Scientist: A leucine stands out on one helix of our target, a greasy side chain in a stretch that also carries glycines and charged residues. The target is a polymerase nucleotidyl transferase domain-containing protein from Pseudomonadota, with this sequence: MKPSLLLQSRKKEILAVFGKYPLICNPRVFGSVSRGDDTENSDIDLLVDAKTGTTLLDLGGLQEELQKLLGIKVDLLTPDDISAHFRDKVLTEAVAL

The starting design is a helical minibinder of 71 residues: MSDRERVDRLHAEAVAALRRKLDARVAAGADPESVGRIFDIVTELARRYLDRGDPQRGIAAVRRFVRELAQ

This is the structural model for those sequences.
Amino acid sequence: MKPSLLLQSRKKEILAVFGKYPLICNPRVFGSVSRGDDTENSDIDLLVDAKTGTTLLDLGGLQEELQKLLGIKVDLLTPDDISAHFRDKVLTEAVAL
Amino acid sequence: MSDRERVDRLHAEAVAALRRKLDARVAAGADPESVGRIFDIVTELARRYLDRGDPQRGIAAVRRFVRELAQ
């Protein structure tokens, strides 16, 4: 199943997982899923905001839980994780979950 | 020190801090396989922050996260 279809079909479960991480918010999708050119082998690229107090364990735990739920690789990024060259483009093109 | 050397050193620091934190969880009874998966994910996240982001922002973000891991 394409990641775009999986995200649509499992949206309530995905949002429930995010609810367990209150300092991580504003989930958005970018990359091939946001462009509509994802394939069955595509990763999911998610962009989130991490409030002060968020640890790498929080981000890693969230990424792992989403990967287990969806059965595909999830890359969980924050804006600081994106080069300045591409950051404004990704932020503009990202689509809310 | 070059940006590359700074990135490598910060990544090693993040990995060491993470190793200590997760070893304590295993000693307290956490499942070693689950901990191993979290270790892999977080070391990749730290590398990605350092490799993909603006060099100065990525360095600052990982330094902040390393401090928060130590708490």

Colleague: The structures and binding effects here are all model predictions rather than measurements, so experiments might show something different. The starting design is our first running best, and it has no reliably predicted position on the target.

Scientist: In the first round, would the K21M/R57K variant be preferred over that design for engaging the target?

Colleague: No, the starting design is predicted to bind better. Binder Lys21 in helix 1 gives up its charge for a hydrophobic methionine, while binder Arg57 in helix 2 stays positive as lysine. Neither design docks convincingly, and the effects of the two mutations can't be separated.

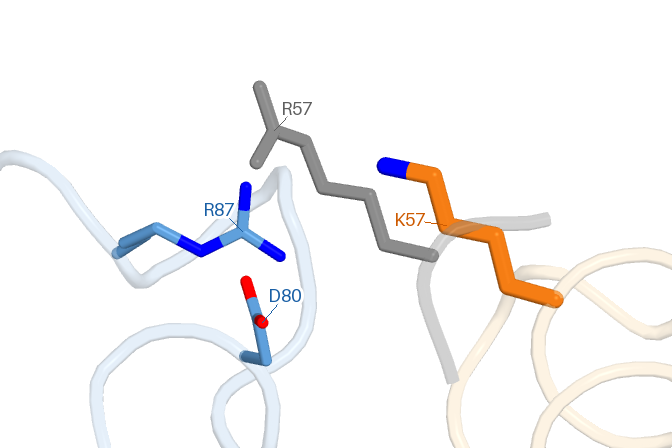
The binder's R57K mutation is shown with target Asp80 and Arg87, with the old side chain in gray, the new one in orange and target residues in blue. In every panel, a dashed line is a polar contact in that particular model; the text goes by what most predictions agree on, which may be fewer bonds.

Scientist: Does I41M make this binder stickier to the target?

Colleague: No, it is predicted to be less sticky. Binder Ile41 in helix 2 trades a branched hydrophobic side chain for a longer, more flexible one. With no dependable placement before or after, there are no contacts to explain the decline.

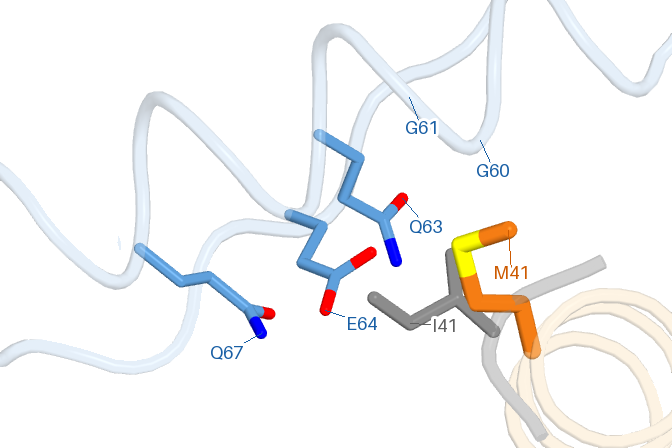
The binder's I41M mutation is shown with target Gly60, Gly61, Gln63, Glu64 and Gln67.

Scientist: Is D54F tolerated without loss of affinity?

Colleague: No, computed affinity falls. An aromatic ring replaces the negative charge of binder Asp54 in helix 2. Such a ring can bury itself against a partner, but the binder's position stays uncertain, so I can't assign it one.

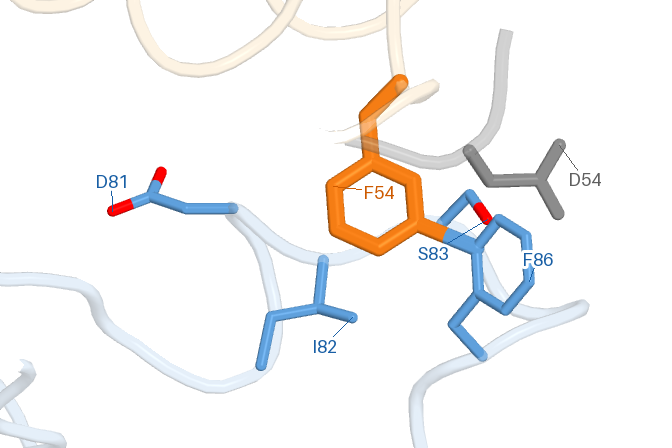
The binder's D54F mutation is shown with target Asp81, Ile82, Ser83 and Phe86.

Scientist: Is binding lost with E68R?

Colleague: Yes, predicted binding declines. The mutation reverses the charge of binder Glu68 in helix 3. Neither version settles on the target, so no particular charge pairing accounts for the result.

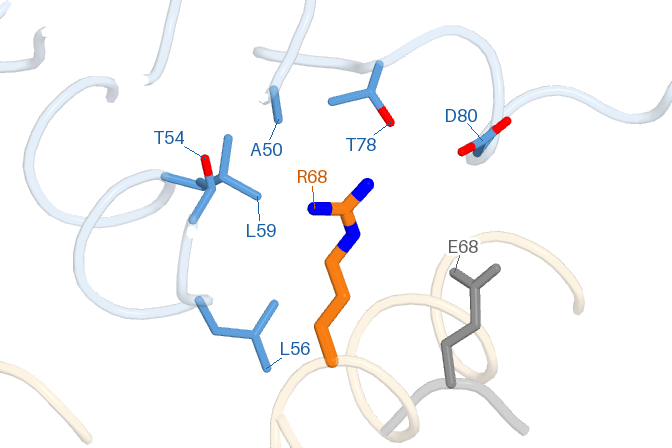
The binder's E68R mutation is shown with target residues including Leu56, Leu59 and Asp80.

Scientist: Would the I41P variant hurt the binder's grip on the target?

Colleague: Yes, it is expected to weaken binding. Proline in place of binder Ile41 removes a backbone hydrogen bond donor and may distort helix 2. Methionine also fared worse there, so losing isoleucine could itself matter, though the docking is too uncertain to tell.

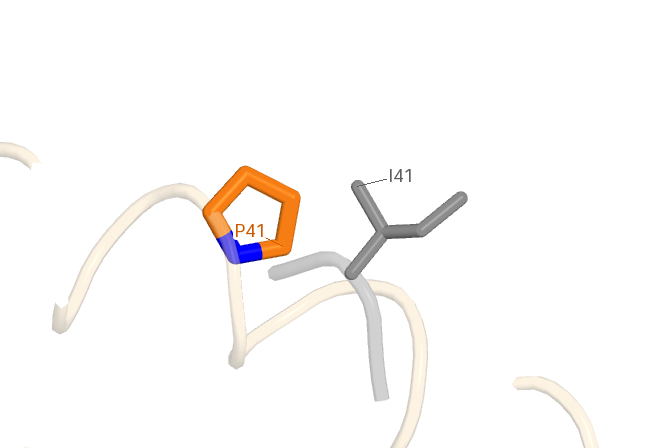
The binder's I41P mutation is shown, with no target residue close enough to draw.

Scientist: What happens to binding when the binder carries R48E?

Colleague: It probably deteriorates, according to the prediction. Binder Arg48 in helix 2 goes from positive to negative. The complex is poorly defined with either charge, which leaves the cause open.

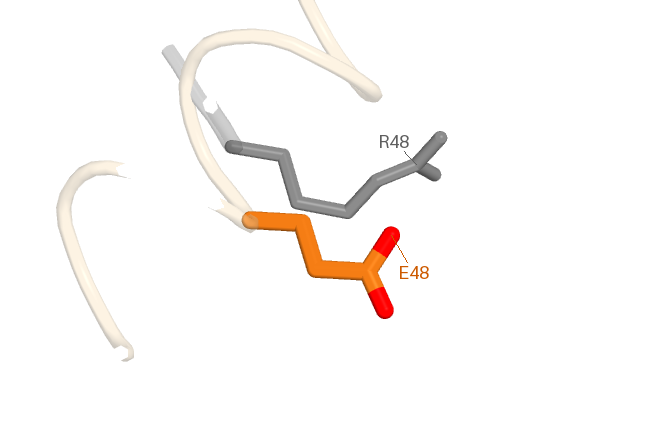
The binder's R48E mutation is shown, with no target residue in drawing range.

Scientist: Would R64Y be preferred over the running best?

Colleague: No, the starting design still has the better predicted binding. Binder Arg64 in helix 3 exchanges its charge for an aromatic ring with a hydroxyl, and again there is no trustworthy interface to interpret.

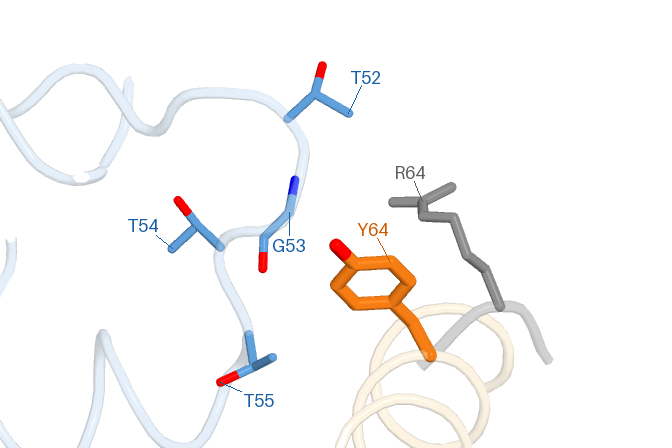
The binder's R64Y mutation is shown with target Thr52, Gly53, Thr54 and Thr55.

Scientist: Does L22F make the binder stickier?

Colleague: No, it is modelled as less sticky. Binder Leu22 in helix 1 becomes larger and aromatic, but the added hydrophobic surface brings no definite way of docking. The starting design remains the running best.

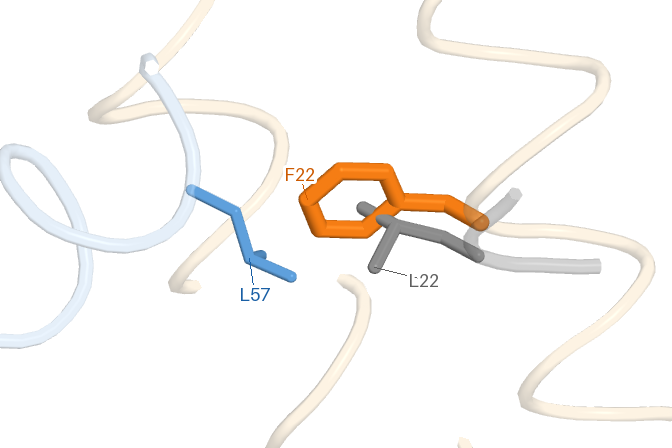
The binder's L22F mutation is shown with target Leu57.

Scientist: Is P55R tolerated without loss of affinity?

Colleague: Yes, and predicted affinity even improves by a large margin. With arginine replacing binder Pro55 in helix 2, the binder now takes up a defined position on the target. Yet Arg55 makes no lasting contact with the target, so the benefit seems indirect. Removing proline's backbone constraint might let the helices arrange differently, or the added positive charge might help. P55R is carried forward.

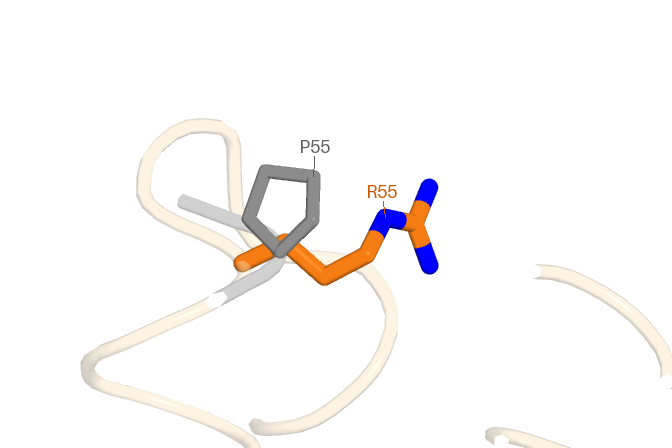
The binder's P55R mutation is shown, with no target residue near enough to draw.

Scientist: Is binding lost when A14Y is added?

Colleague: No, the prediction is a gain. Binder Ala14 in helix 1 has no consistent contact, whereas the much longer tyrosine reaches target Leu56 and rests against it. Covering that hydrophobic side chain with a ring plausibly explains the improvement. Elsewhere, binder Arg52 gains a hydrogen bond to the backbone of target Asp80. The running best is now A14Y/P55R.

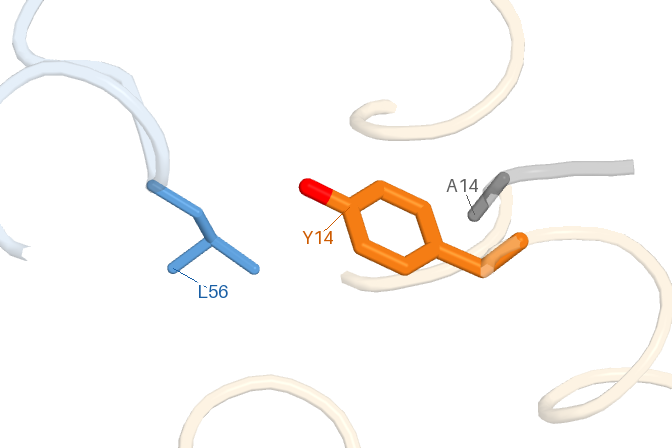
The binder's A14Y mutation is shown with target Leu56.

Scientist: Would R37L/L69F hurt the binder's grip?

Colleague: Yes, it is predicted to weaken binding greatly. In the running best, binder Arg37 in helix 2 lies against target Glu64 and forms a salt bridge with it, despite the like charge of target Lys68 nearby. Binder Leu69 in helix 3 just grazes target Leu57. With both mutations, the binder no longer has a clear placement. Leucine can't make that salt bridge, which is a plausible cause, but this round doesn't separate the mutations. The pair is dropped.

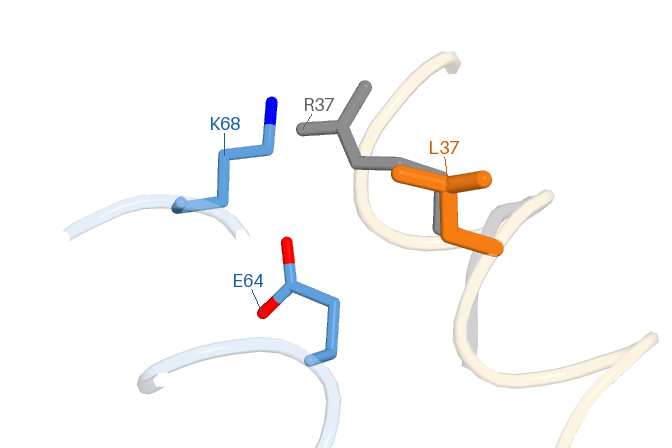
The binder's R37L mutation is shown with target Glu64 and Lys68.

Scientist: What happens to binding with L69N?

Colleague: The prediction is that it probably deteriorates. The light touch of binder Leu69 on target Leu57 disappears with asparagine, and binder Phe65 loses its packing against target Leu56. A small polar side chain seems a poor match for these leucines. Binder Arg57 gains a salt bridge to target Asp80, but that apparently doesn't compensate, and the running best stands.

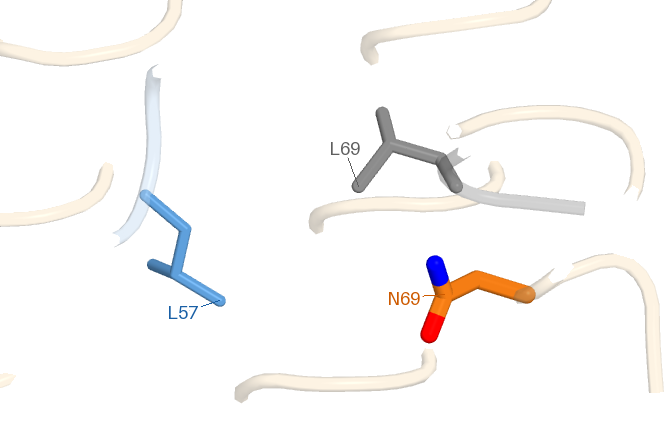
The binder's L69N mutation is shown with target Leu57.

Scientist: Would the I38L variant be preferred for engaging the target?

Colleague: No, predicted binding is about the same. Binder Ile38 in helix 2 sits against target Gly61 and Glu64, while leucine shifts to target Leu57 and Gly60. Binder Arg37 also loses its packing against target Glu64, and binder Arg52 loses its hydrogen bond to target Asp80. Glycines leave the helix surface open to close packing, which may suit either side chain, with the new contacts roughly offsetting the lost ones. Ile38 stays.

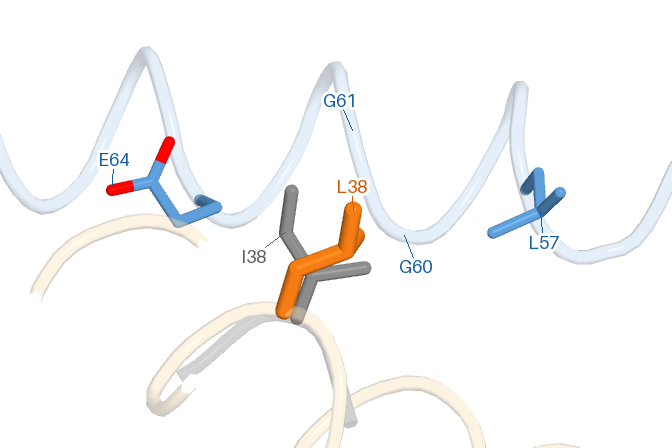
The binder's I38L mutation is shown with target Leu57, Gly60, Gly61 and Glu64.

Scientist: Does D54F/L69F make the binder stickier?

Colleague: Yes, it is predicted to be stickier. Where binder Leu69 only brushes target Leu57, the larger Phe69 packs against it properly. Binder position 54 has no persistent target contact as either aspartate or phenylalanine. The ring at 69 is thus the more visible explanation, and it fits the decline with asparagine, but neither mutation is tested alone on this background. Both are carried forward.

Scientist: How does that square with their earlier rounds?

Colleague: D54F alone fared worse in a design with no settled position, so its effect may depend on context. And since Phe69 can be accommodated here, R37L becomes the likelier cause of the large drop with R37L/L69F.

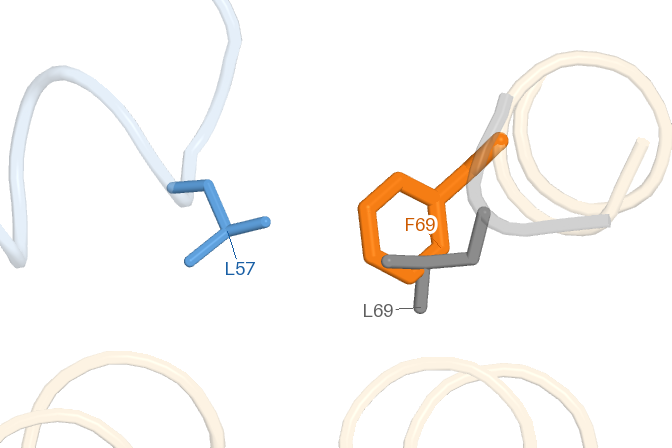
The binder's L69F mutation is shown with target Leu57.

Scientist: Is R57Q tolerated without loss of affinity?

Colleague: No, modelled affinity drops. Binder Arg57 in helix 2 becomes a neutral, polar glutamine. Neither side chain holds a stable contact with the target in this comparison, so the contacts don't explain the loss. Arg57 is kept.

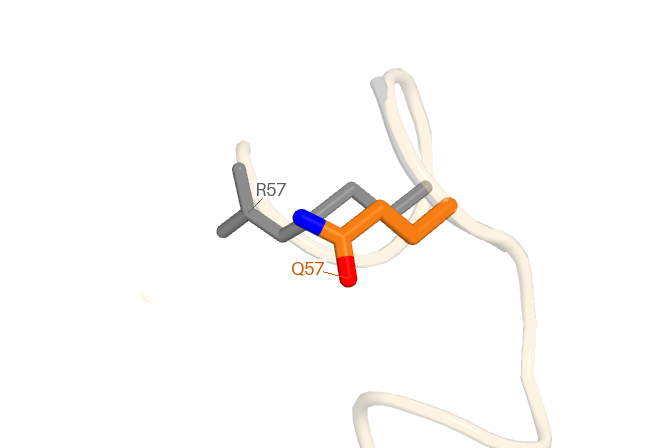
The binder's R57Q mutation is shown, with no target residue close enough to appear.

Scientist: Is binding lost with I38R?

Colleague: Yes, predicted binding declines sharply. Binder Ile38 fits against target Gly61 and Glu64, and with arginine there the binder has no reliable placement. One might expect arginine to pair with that glutamate, but this spot probably lies too tight against the target helix for a long, charged side chain. That would also fit the tolerance for leucine, which is hydrophobic and the same size as isoleucine. The running best is unchanged.

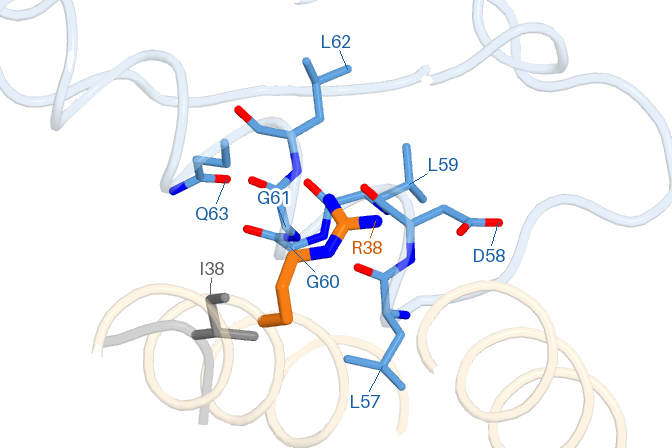
The binder's I38R mutation is laid onto the earlier design's pose, with target residues Leu57 through Gln63.

Scientist: Would G53L hurt the binder's grip on the target?

Colleague: No, it is expected to improve it. Binder position 53 in helix 2 makes no sustained target contact as glycine or as leucine. Leucine favors a helix more than glycine does, so it might steady the segment beside binder Arg52, but that is an inference the contacts can't confirm. G53L is carried forward.

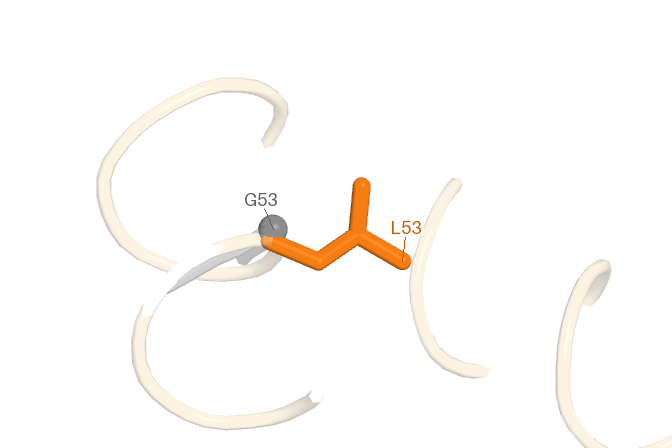
The binder's G53L mutation is shown, with no target residue near enough to include.

Scientist: Which design is the best overall?

Colleague: The one carrying A14Y/G53L/D54F/P55R/L69F. It is predicted to bind far better than the start, with a confidently modelled interface. Its sequence is: MSDRERVDRLHAEYVAALRRKLDARVAAGADPESVGRIFDIVTELARRYLDRLFRQRGIAAVRRFVREFAQ

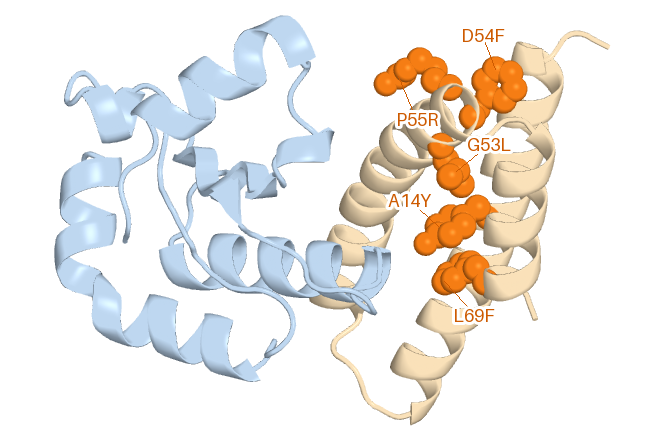
The whole final complex is shown with the target in pale blue, the binder in pale orange and the side chains that differ from the start as orange spheres.

Scientist: So what does this target want from a binder?

Colleague: The predictions favor hydrophobic cover for its leucines, much of it aromatic. Binder Tyr14, Tyr49 and Phe65 meet target Leu56, binder Leu18 and Phe69 meet target Leu57, and binder Val42 touches both. Binder Leu45 lies against target Leu59. Over target Gly60 and Gly61, compact aliphatic side chains appear to suit best: isoleucine or leucine at binder position 38, and isoleucine at 41, which also reaches target Gln63 and Glu64.

Polar partners complete the modelled interface. Binder Arg37 forms a salt bridge with target Glu64, and binder Ser34 hydrogen bonds to target Glu64 and Lys68. Binder Arg52 rests against target Asp80, hydrogen bonds to its backbone and pairs with target Asp81.

Away from direct contact, the predictions favor binder Arg55 over proline, Leu53 over glycine and Arg57 over glutamine, while the contribution of Phe54 is unresolved. They argue against a long, charged side chain at binder position 38, a small polar one at 69 and, less certainly, giving up the salt bridge at 37.